# Nanobody mutations against a RelE/ParE family toxin

## The surface and the starting binder

The binder covers a mixed patch on its target, a type II toxin-antitoxin system RelE/ParE family toxin from an Acidobacteriota bacterium. One side of the patch is helical and largely apolar, with a phenylalanine, a leucine, an alanine and a valine exposed beside an asparagine and a glutamate. The other side is made of loops and a strand, and it carries arginines, a histidine and another phenylalanine. A binder here has to offer both greasy contact and negative charge.

The binder is a nanobody, a single antibody domain that reaches its target mainly through three loops, CDR1, CDR2 and CDR3. The structures and binding effects described here are computed predictions, plausible but not measured.

Target sequence: MARVIKRVAAKRDLTDHFVFLGENASVDVARRFLHACNVSFQALAQMPELGAQRSFRNHRFSSVRAWPVKGFERYLIFYSPLTDGVEILRVIHGARDIERLFHFH

Starting nanobody sequence: QVQLAETGGGLVQPGGARTLSCAASESVSNFLEMGWYRQAPGKPRELVAEIAKRGRTYYGDSLKGRFTISRDNAANTVNLQMNNLAPEDTALYYCNAGLPRDGGINNYWGQGTQVTVSS

The predicted pose of the binder on its target:
């Protein structure tokens, strides 16, 4: 089975989104979000080229790709392909957080 | 389908103020999140302000203090009060709302209302 590796920042993102959704929608919606993320992570691990390649000023991030979470399309998964899977870098609310992602330095 | 309608755009002098309103075809108290985004020509769309169902507000980086978002349940609107407007605030302003539906969150956008700040 292809691997899914999550960075600490991505794990923190998932927790923050779970709390937001639980408080503002319901725990059921928050659980569905995490499930949708995991399903999306597995799909990306099987087919790492699914996401759109992102252009960054720092060329060291040229392999970073983005993919929307199914059913939660405002949330974007940022990841890099691995030889046998993917590394999940961030899970970002695309409207609120996109500028902060691109300011790594 | 949920429909969002923006009003309140137009021409404003620098230093002026303006209130944008977003009316929804469904109760504004039902949305997980509702807010305002803007896009100036040649620039990416950016968050202006957002209000969550439980009332917590979020603002774009340099906009807090000048812009205020509020929800008016009686009028069924989400409003953006903009103060001390400057030419860099010229943009097409969009209402956006997220509604939990069909196992996820459906997102809806208005058509946008133009705010133009000219000297």
């Amino acid at each position: 089975m292809a691997r899914v590796i999550k960075r600490v920042a991505a794990k923190r993102d998932l927790t923050d989104h779970f709390v937001f959704l639980g408080e503002n929608a319901s725990v059921d919606v928050a659980r569905r979000f995490l499930h949708a993320c995991n399903v999306s992570f597995q799909a990306l691990a099987q087919m790492p080229e699914l996401g759109a390649q992102r252009s960054f000023r720092n060329h060291r991030f040229s392999s970073v790709r983005a993919w929307p979470v199914k059913g939660f399309e405002r949330y974007l998964i940022f990841y890099s392909p691995l030889t046998d899977g993917v590394e999940i870098l961030r899970v970002i609310h695309g409207a609120r957080d996109i500028e902060r992602l691109f300011h790594f330095h | 389908q949920v429909q969002l309608a923006e009003t309140g755009g137009g021409l404003v002098q620098p230093g002026g103020a303006r209130t944008l309103s977003c009316a929804a075809s469904e109760s504004v108290s039902n949305f997980l999140e509702m807010g305002w985004y803007r896009q100036a020509p040649g620039k990416p769309r950016e968050l202006v302000a957002e209000i969550a169902k439980r009332g917590r507000t979020y603002y774009g980086d340099s906009l807090k203090g000048r812009f205020t978002i509020s929800r008016d349940n009686a009028a069924n609107t989400v409003n953006l009060q903009m103060n001390n407007l400057a030419p860099e605030d010229t943009a097409l302003y969009y209402c956006n709302a997220g509604l939990p539906r069909d196992g996820g969150i459906n997102n809806y956008w208005g058509q946008g209302t133009q705010v133009t700040v000219s000297s």

Residues are numbered sequentially along each chain, not by an antibody scheme. In the starting model, the binder's L32 (CDR1) lies against the target's F20, L21 and N24, while A52, K53 and R54 (CDR2) cover F20, N24 and E23. The binder's E33 (CDR1) and E50 (CDR2) both form salt bridges with the target's R96, and E33 also hydrogen-bonds H93. In CDR3, N96 and N107 hydrogen-bond the target's R74, and I105 pairs backbone to backbone with G71 while its side chain rests on F72. This starting nanobody is the first baseline.

## N107I

When you put N107I into the binder, predicted affinity for the target rises. Position 107 is near the end of CDR3, where the asparagine hydrogen-bonds the target's R74. The isoleucine gives up that bond and lies against the same arginine instead. A likely reason is that isoleucine offers more apolar surface to the carbon-rich part of the arginine side chain. N107I is carried forward as the new baseline.

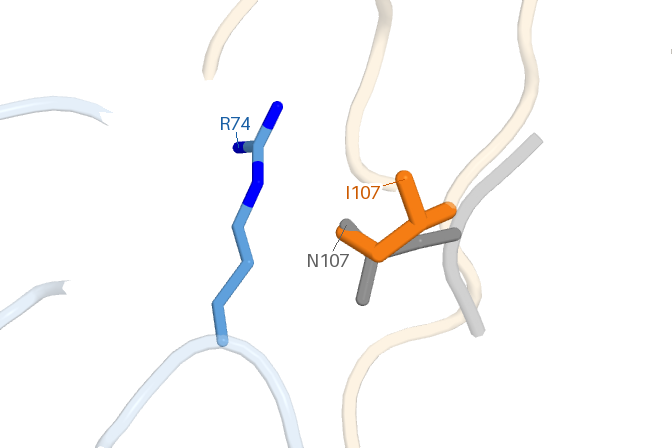
N107I in close-up, with the old side chain in gray, the new one in orange and the target's R74 in blue. Each close-up shows one of several predicted models, with close polar atoms joined by dashes; a bond that most other predictions lack is treated as absent in the text.

## I105Y

Introducing I105Y into the binder lowers its predicted affinity for the target by a large margin. I105 sits in CDR3, sharing a backbone-to-backbone hydrogen bond with the target's G71 and resting its side chain on F72. The model does not place Y105 reliably, so its new contacts cannot be read. Tyrosine is bulkier than isoleucine and carries a polar hydroxyl, and it may simply not fit this spot. The baseline stays as it is.

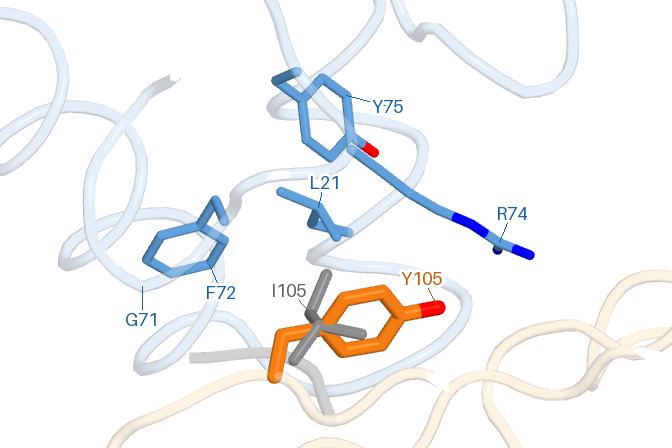
I105Y laid onto the earlier design's pose, near the target's L21, G71, F72, R74 and Y75.

## L32V

Relative to the baseline, L32V strengthens the predicted association with the target. Position 32 is in CDR1, over the helical side of the patch. In the current baseline, L32 touches the target's F20 and N24; V32 keeps both and adds A25. Valine is shorter than leucine but still apolar, which perhaps suits a surface that includes a small alanine. L32V joins N107I in the baseline.

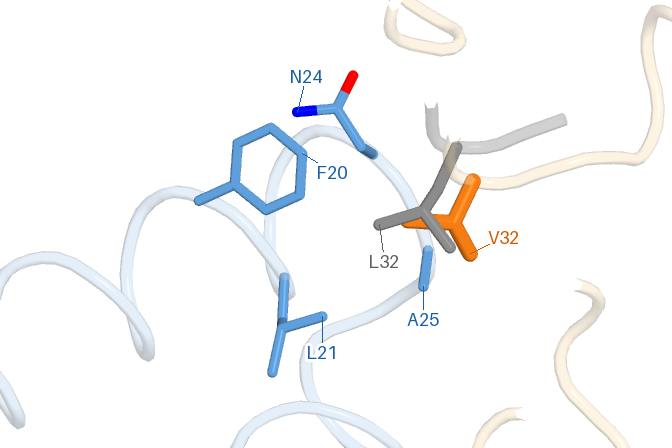
L32V beside the target's F20, L21, N24 and A25.

## V32T

Predicted binding with V32T holds at about the baseline level. The mutation returns to the CDR1 position over the target's helix, where V32 touches F20, N24 and A25. T32 keeps F20 and N24 but loses A25, while the binder's I105, over in CDR3, picks up contact with the target's L21. Threonine is close to valine in size and differs mainly by a hydroxyl, so a small net effect is reasonable. With no gain to carry forward, V32 stays.

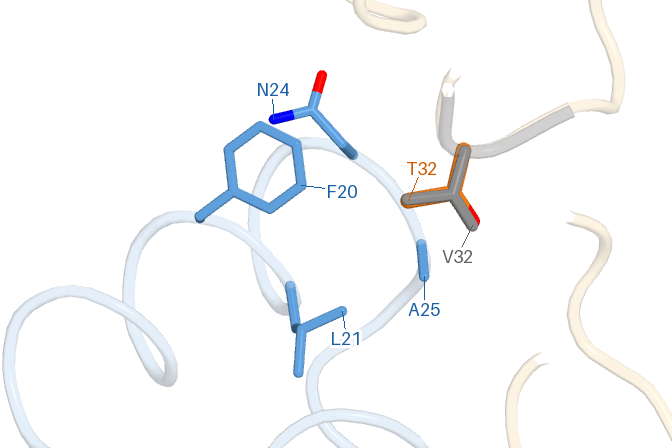
V32T beside the target's F20, L21, N24 and A25.

## G104P

When you put G104P into the binder, predicted affinity for the target falls. G104 is in CDR3, next to I105, and makes only slight contact with the target's G71 and F72. P104 lies more firmly against G71. Nearby, the binder's G103 gains a backbone hydrogen bond to the target's R32, and I105 reaches V29. All of these changes look favorable, so the contacts do not explain the loss. The baseline keeps its glycine.

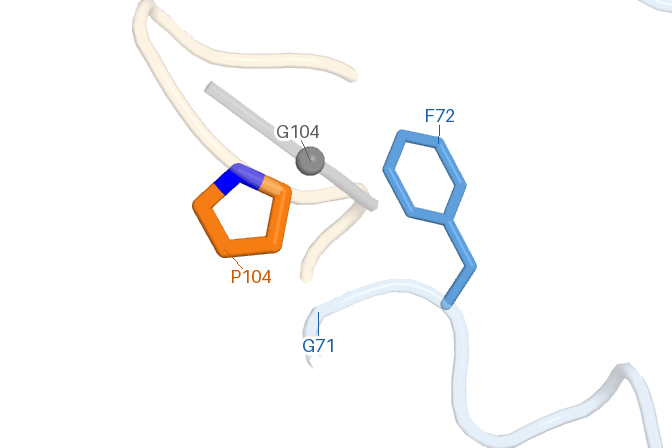
G104P next to the target's G71 and F72.

## R54L

Introducing R54L into the binder keeps its predicted affinity for the target about where it was. R54 is in CDR2, lying against the target's E23 and N24, and its backbone hydrogen-bonds N24. L54 retains the backbone bond and the contact with E23, but its side chain no longer covers N24. Elsewhere, the binder's Y37 loses a hydrogen bond to the target's R74. The surviving backbone bond, which does not depend on the side chain's charge, may help explain why so little changes. The mutation is not carried forward.

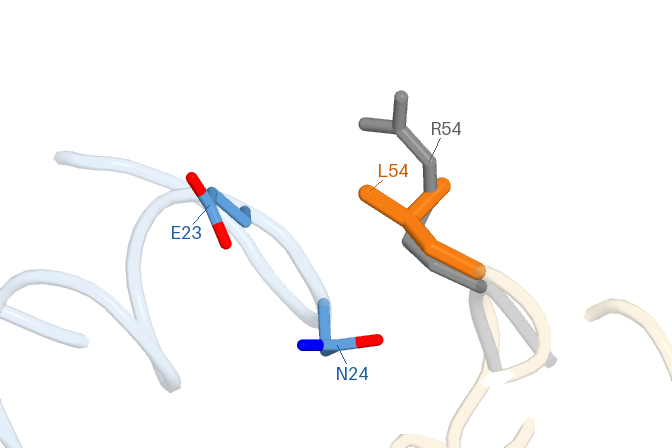
R54L beside the target's E23 and N24.

## V32E

Relative to the baseline, V32E greatly weakens the predicted association with the target. Here the CDR1 valine that touches the target's F20, N24 and A25 is replaced by a glutamate. The model gives E32 no dependable position, so there are no new contacts to compare. The probable problem is a negative charge in largely apolar surroundings, whereas the uncharged threonine at the same position is tolerated. V32 remains in the baseline.

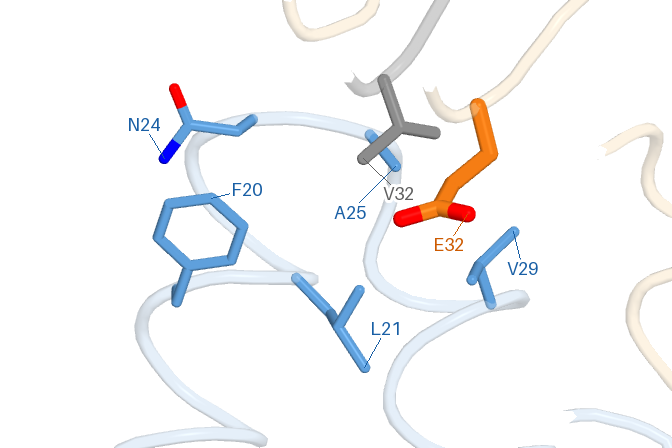
V32E near the target's F20, L21, N24, A25 and V29.

## E50Y and K53Q

Predicted binding with E50Y and K53Q together worsens greatly. Both positions are in CDR2. In the baseline, E50 forms a salt bridge with the target's R74, and K53 lies against N24 and hydrogen-bonds it through its backbone. In the mutant the binder settles differently on the target: the side chain of Y50 hydrogen-bonds the backbone of G22 and also touches V27, while Q53 makes only faint contact with V19 and E23. Losing the negative charge that faces R74 may contribute, but the paired mutations and the shifted pose prevent a clean assignment. Neither mutation is kept.

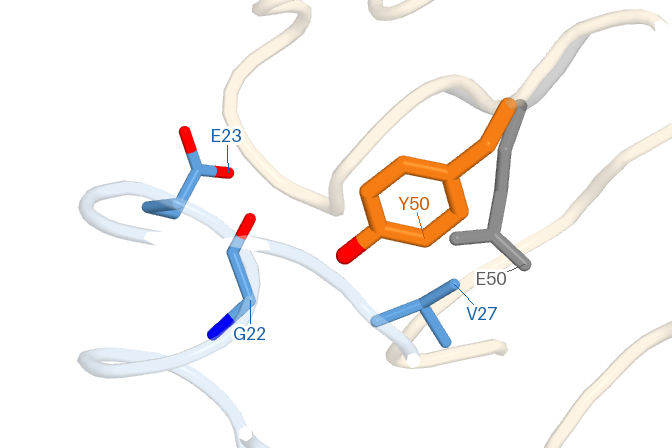
E50Y, with the old binder laid onto the new pose, near the target's G22, E23 and V27.

## E33W and I107L

When you put E33W and I107L into the binder, predicted affinity for the target falls steeply. E33, in CDR1, forms a salt bridge with the target's R74, lies against it and hydrogen-bonds H93. I107, in CDR3, covers another part of R74. Neither W33 nor L107 is placed with confidence. Tryptophan cannot replace glutamate's negative charge beside an arginine, which is a plausible cause, though the share due to I107L is unknown. The baseline keeps E33 and I107.

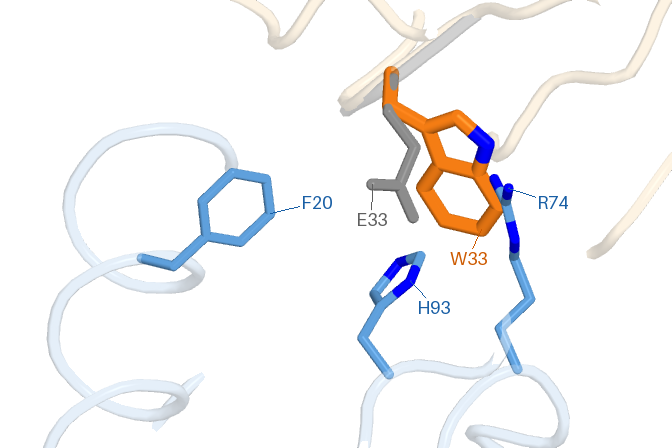
E33W laid onto the earlier design's pose, near the target's F20, R74 and H93.

## G104W

Introducing G104W into the binder lowers its predicted affinity for the target. The CDR3 glycine has only light contact with the target's G71 and F72, whereas W104 covers both and reaches R32 as well. At the same time, the neighboring I105 loses its backbone-to-backbone hydrogen bond with G71. That lost bond may cost more than the tryptophan's added contact returns. G104 stays in place.

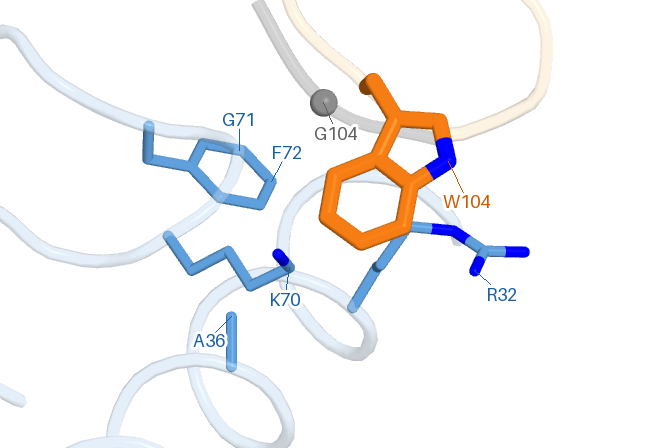
G104W among the target's R32, A36, K70, G71 and F72.

## V32I and E50S

Relative to the baseline, V32I and E50S together greatly weaken the predicted association with the target. V32 touches the target's F20, N24 and A25 from CDR1, and E50 makes a salt bridge with R74 from CDR2. The model places neither I32 nor S50 dependably. Serine is neutral and cannot hold a salt bridge, so E50S is a reasonable suspect, but V32I is never tested alone and cannot be cleared. The baseline is unchanged.

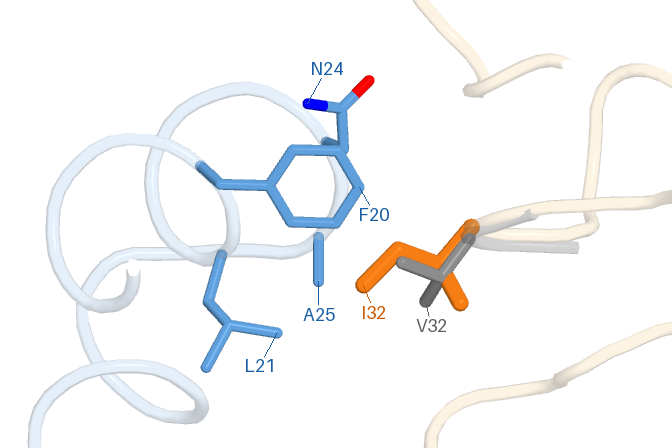
V32I near the target's F20, L21, N24 and A25.

## R54M and Y58W

Predicted binding with R54M and Y58W improves. Both residues are in CDR2. R54 touches the target's E23 and N24 and hydrogen-bonds N24 through its backbone; M54 keeps the backbone bond and the contact with N24 but leaves E23. Y58 rests on F20, and W58 covers both F20 and R96. Tryptophan's larger aromatic surface may help it span the two. The gain belongs to the pair, since neither mutation is tested separately. Both are carried forward, joining V32 and I107.

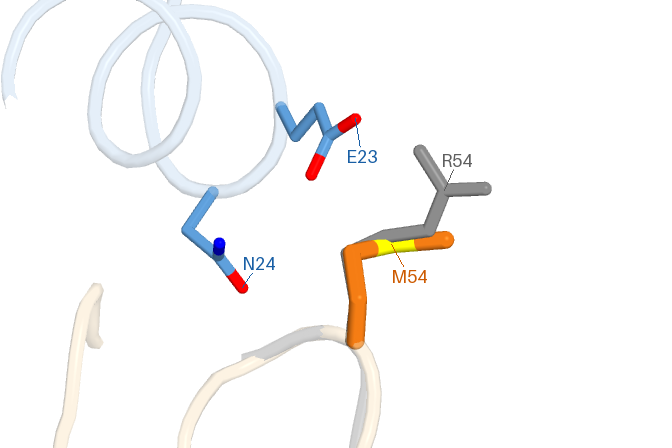
R54M beside the target's E23 and N24.

## P100M and G104I

When you put P100M and G104I into the binder, predicted affinity for the target falls sharply. Both positions are in CDR3, and both contribute little in the baseline: P100 brushes the target's A25 and V29, and G104 brushes G71 and F72. M100 gains firmer contact with V29, while I104 keeps only a light touch on G71. These modest differences do not account for so large a drop, and the pair does not show which mutation is responsible. The baseline retains P100 and G104.

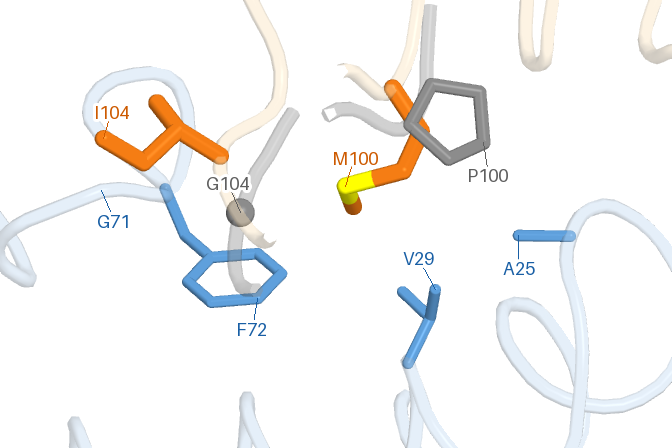
P100M and G104I near the target's A25, V29, G71 and F72.

## E50Y

Introducing E50Y into the binder lowers its predicted affinity for the target. In the current baseline, E50 forms salt bridges with both R74 and R96 of the target. Y50 instead lies against H93 and A95. The binder's E33 loses its salt bridge with R96, Y37 loses contact with A95, and W58 loses contact with R96. A new salt bridge between the binder's D61 and the target's R100 does not make up for this. The simplest inference is that a neutral tyrosine cannot answer two positively charged arginines. E50 remains.

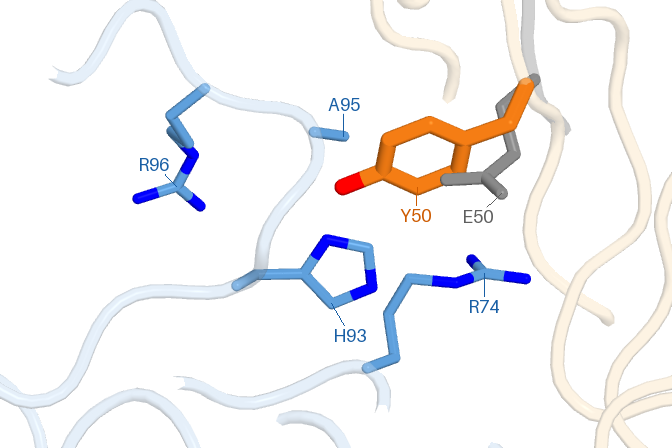
E50Y beside the target's R74, H93, A95 and R96.

## G104R

Relative to the baseline, G104R does not noticeably alter the predicted association with the target. The CDR3 glycine's slight contact with G71 and F72 becomes a fuller contact between R104 and G71. Arginine is long and flexible, so it may find room at the edge of the loop without disturbing its neighbors. The extra contact brings no clear benefit, and the baseline keeps G104.

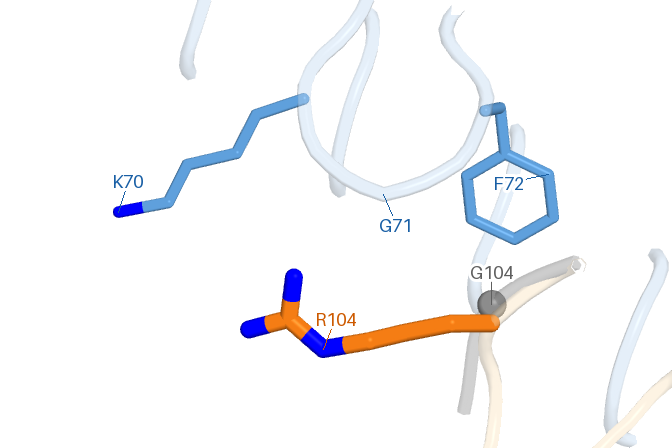
G104R near the target's K70, G71 and F72.

## G104R and I105L

Predicted binding with G104R and I105L together holds at about the baseline level. R104 lies against the target's G71 and now forms a salt bridge with E73. L105 preserves what I105 does, pairing backbone to backbone with G71 and resting on F72. P100 also gains contact with V29. Leucine and isoleucine are similar in size and equally apolar, which fits the small effect. Even the added salt bridge brings no clear gain, so neither mutation is carried forward.

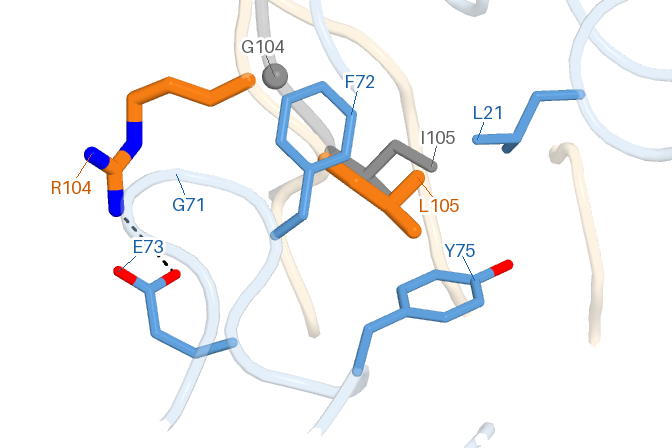
G104R and I105L among the target's L21, G71, F72, E73 and Y75.

## The final design

The best design is therefore the one carrying N107I, L32V, R54M and Y58W. Its predicted binding is far better than that of the starting nanobody, although the modelled interface is only moderately confident.

Final nanobody sequence: QVQLAETGGGLVQPGGARTLSCAASESVSNFVEMGWYRQAPGKPRELVAEIAKMGRTWYGDSLKGRFTISRDNAANTVNLQMNNLAPEDTALYYCNAGLPRDGGINIYWGQGTQVTVSS

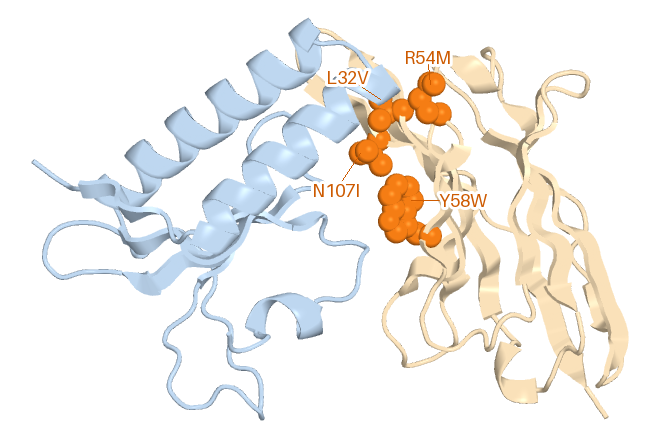
The whole final complex, with the target in pale blue, the binder in pale orange and the side chains that differ from the start as orange spheres.

## What this target wants from a binder

The predictions favor negative charge opposite the target's R74 and R96. In the final model, the binder's E33 and E50 supply it, and E33 also hydrogen-bonds H93. Replacing E50 with tyrosine alone lowers predicted binding, and the other mutants that lose either glutamate also do badly, though those carry a second mutation.

Over the helix, position 32 favors a small, uncharged side chain touching F20 and N24. Valine is predicted to beat leucine, threonine roughly matches valine, and glutamate is best avoided. Isoleucine remains unresolved because it is tested only with E50S.

In CDR2, the backbone bond from position 54 to N24 persists with arginine, leucine or methionine, so the side chain there seems flexible. Methionine at 54 and tryptophan at 58 are a favorable pair, but their separate contributions are unknown.

In CDR3, position 105 favors a branched apolar residue such as isoleucine, with leucine apparently tolerated and tyrosine unfavorable. Isoleucine at 107 is predicted to serve better against R74 than asparagine. Glycine at 104 is the safe choice: arginine is neutral, proline and tryptophan cost affinity in the predictions, and isoleucine is seen only in a poor pair. More contact at this position does not reliably mean better predicted binding.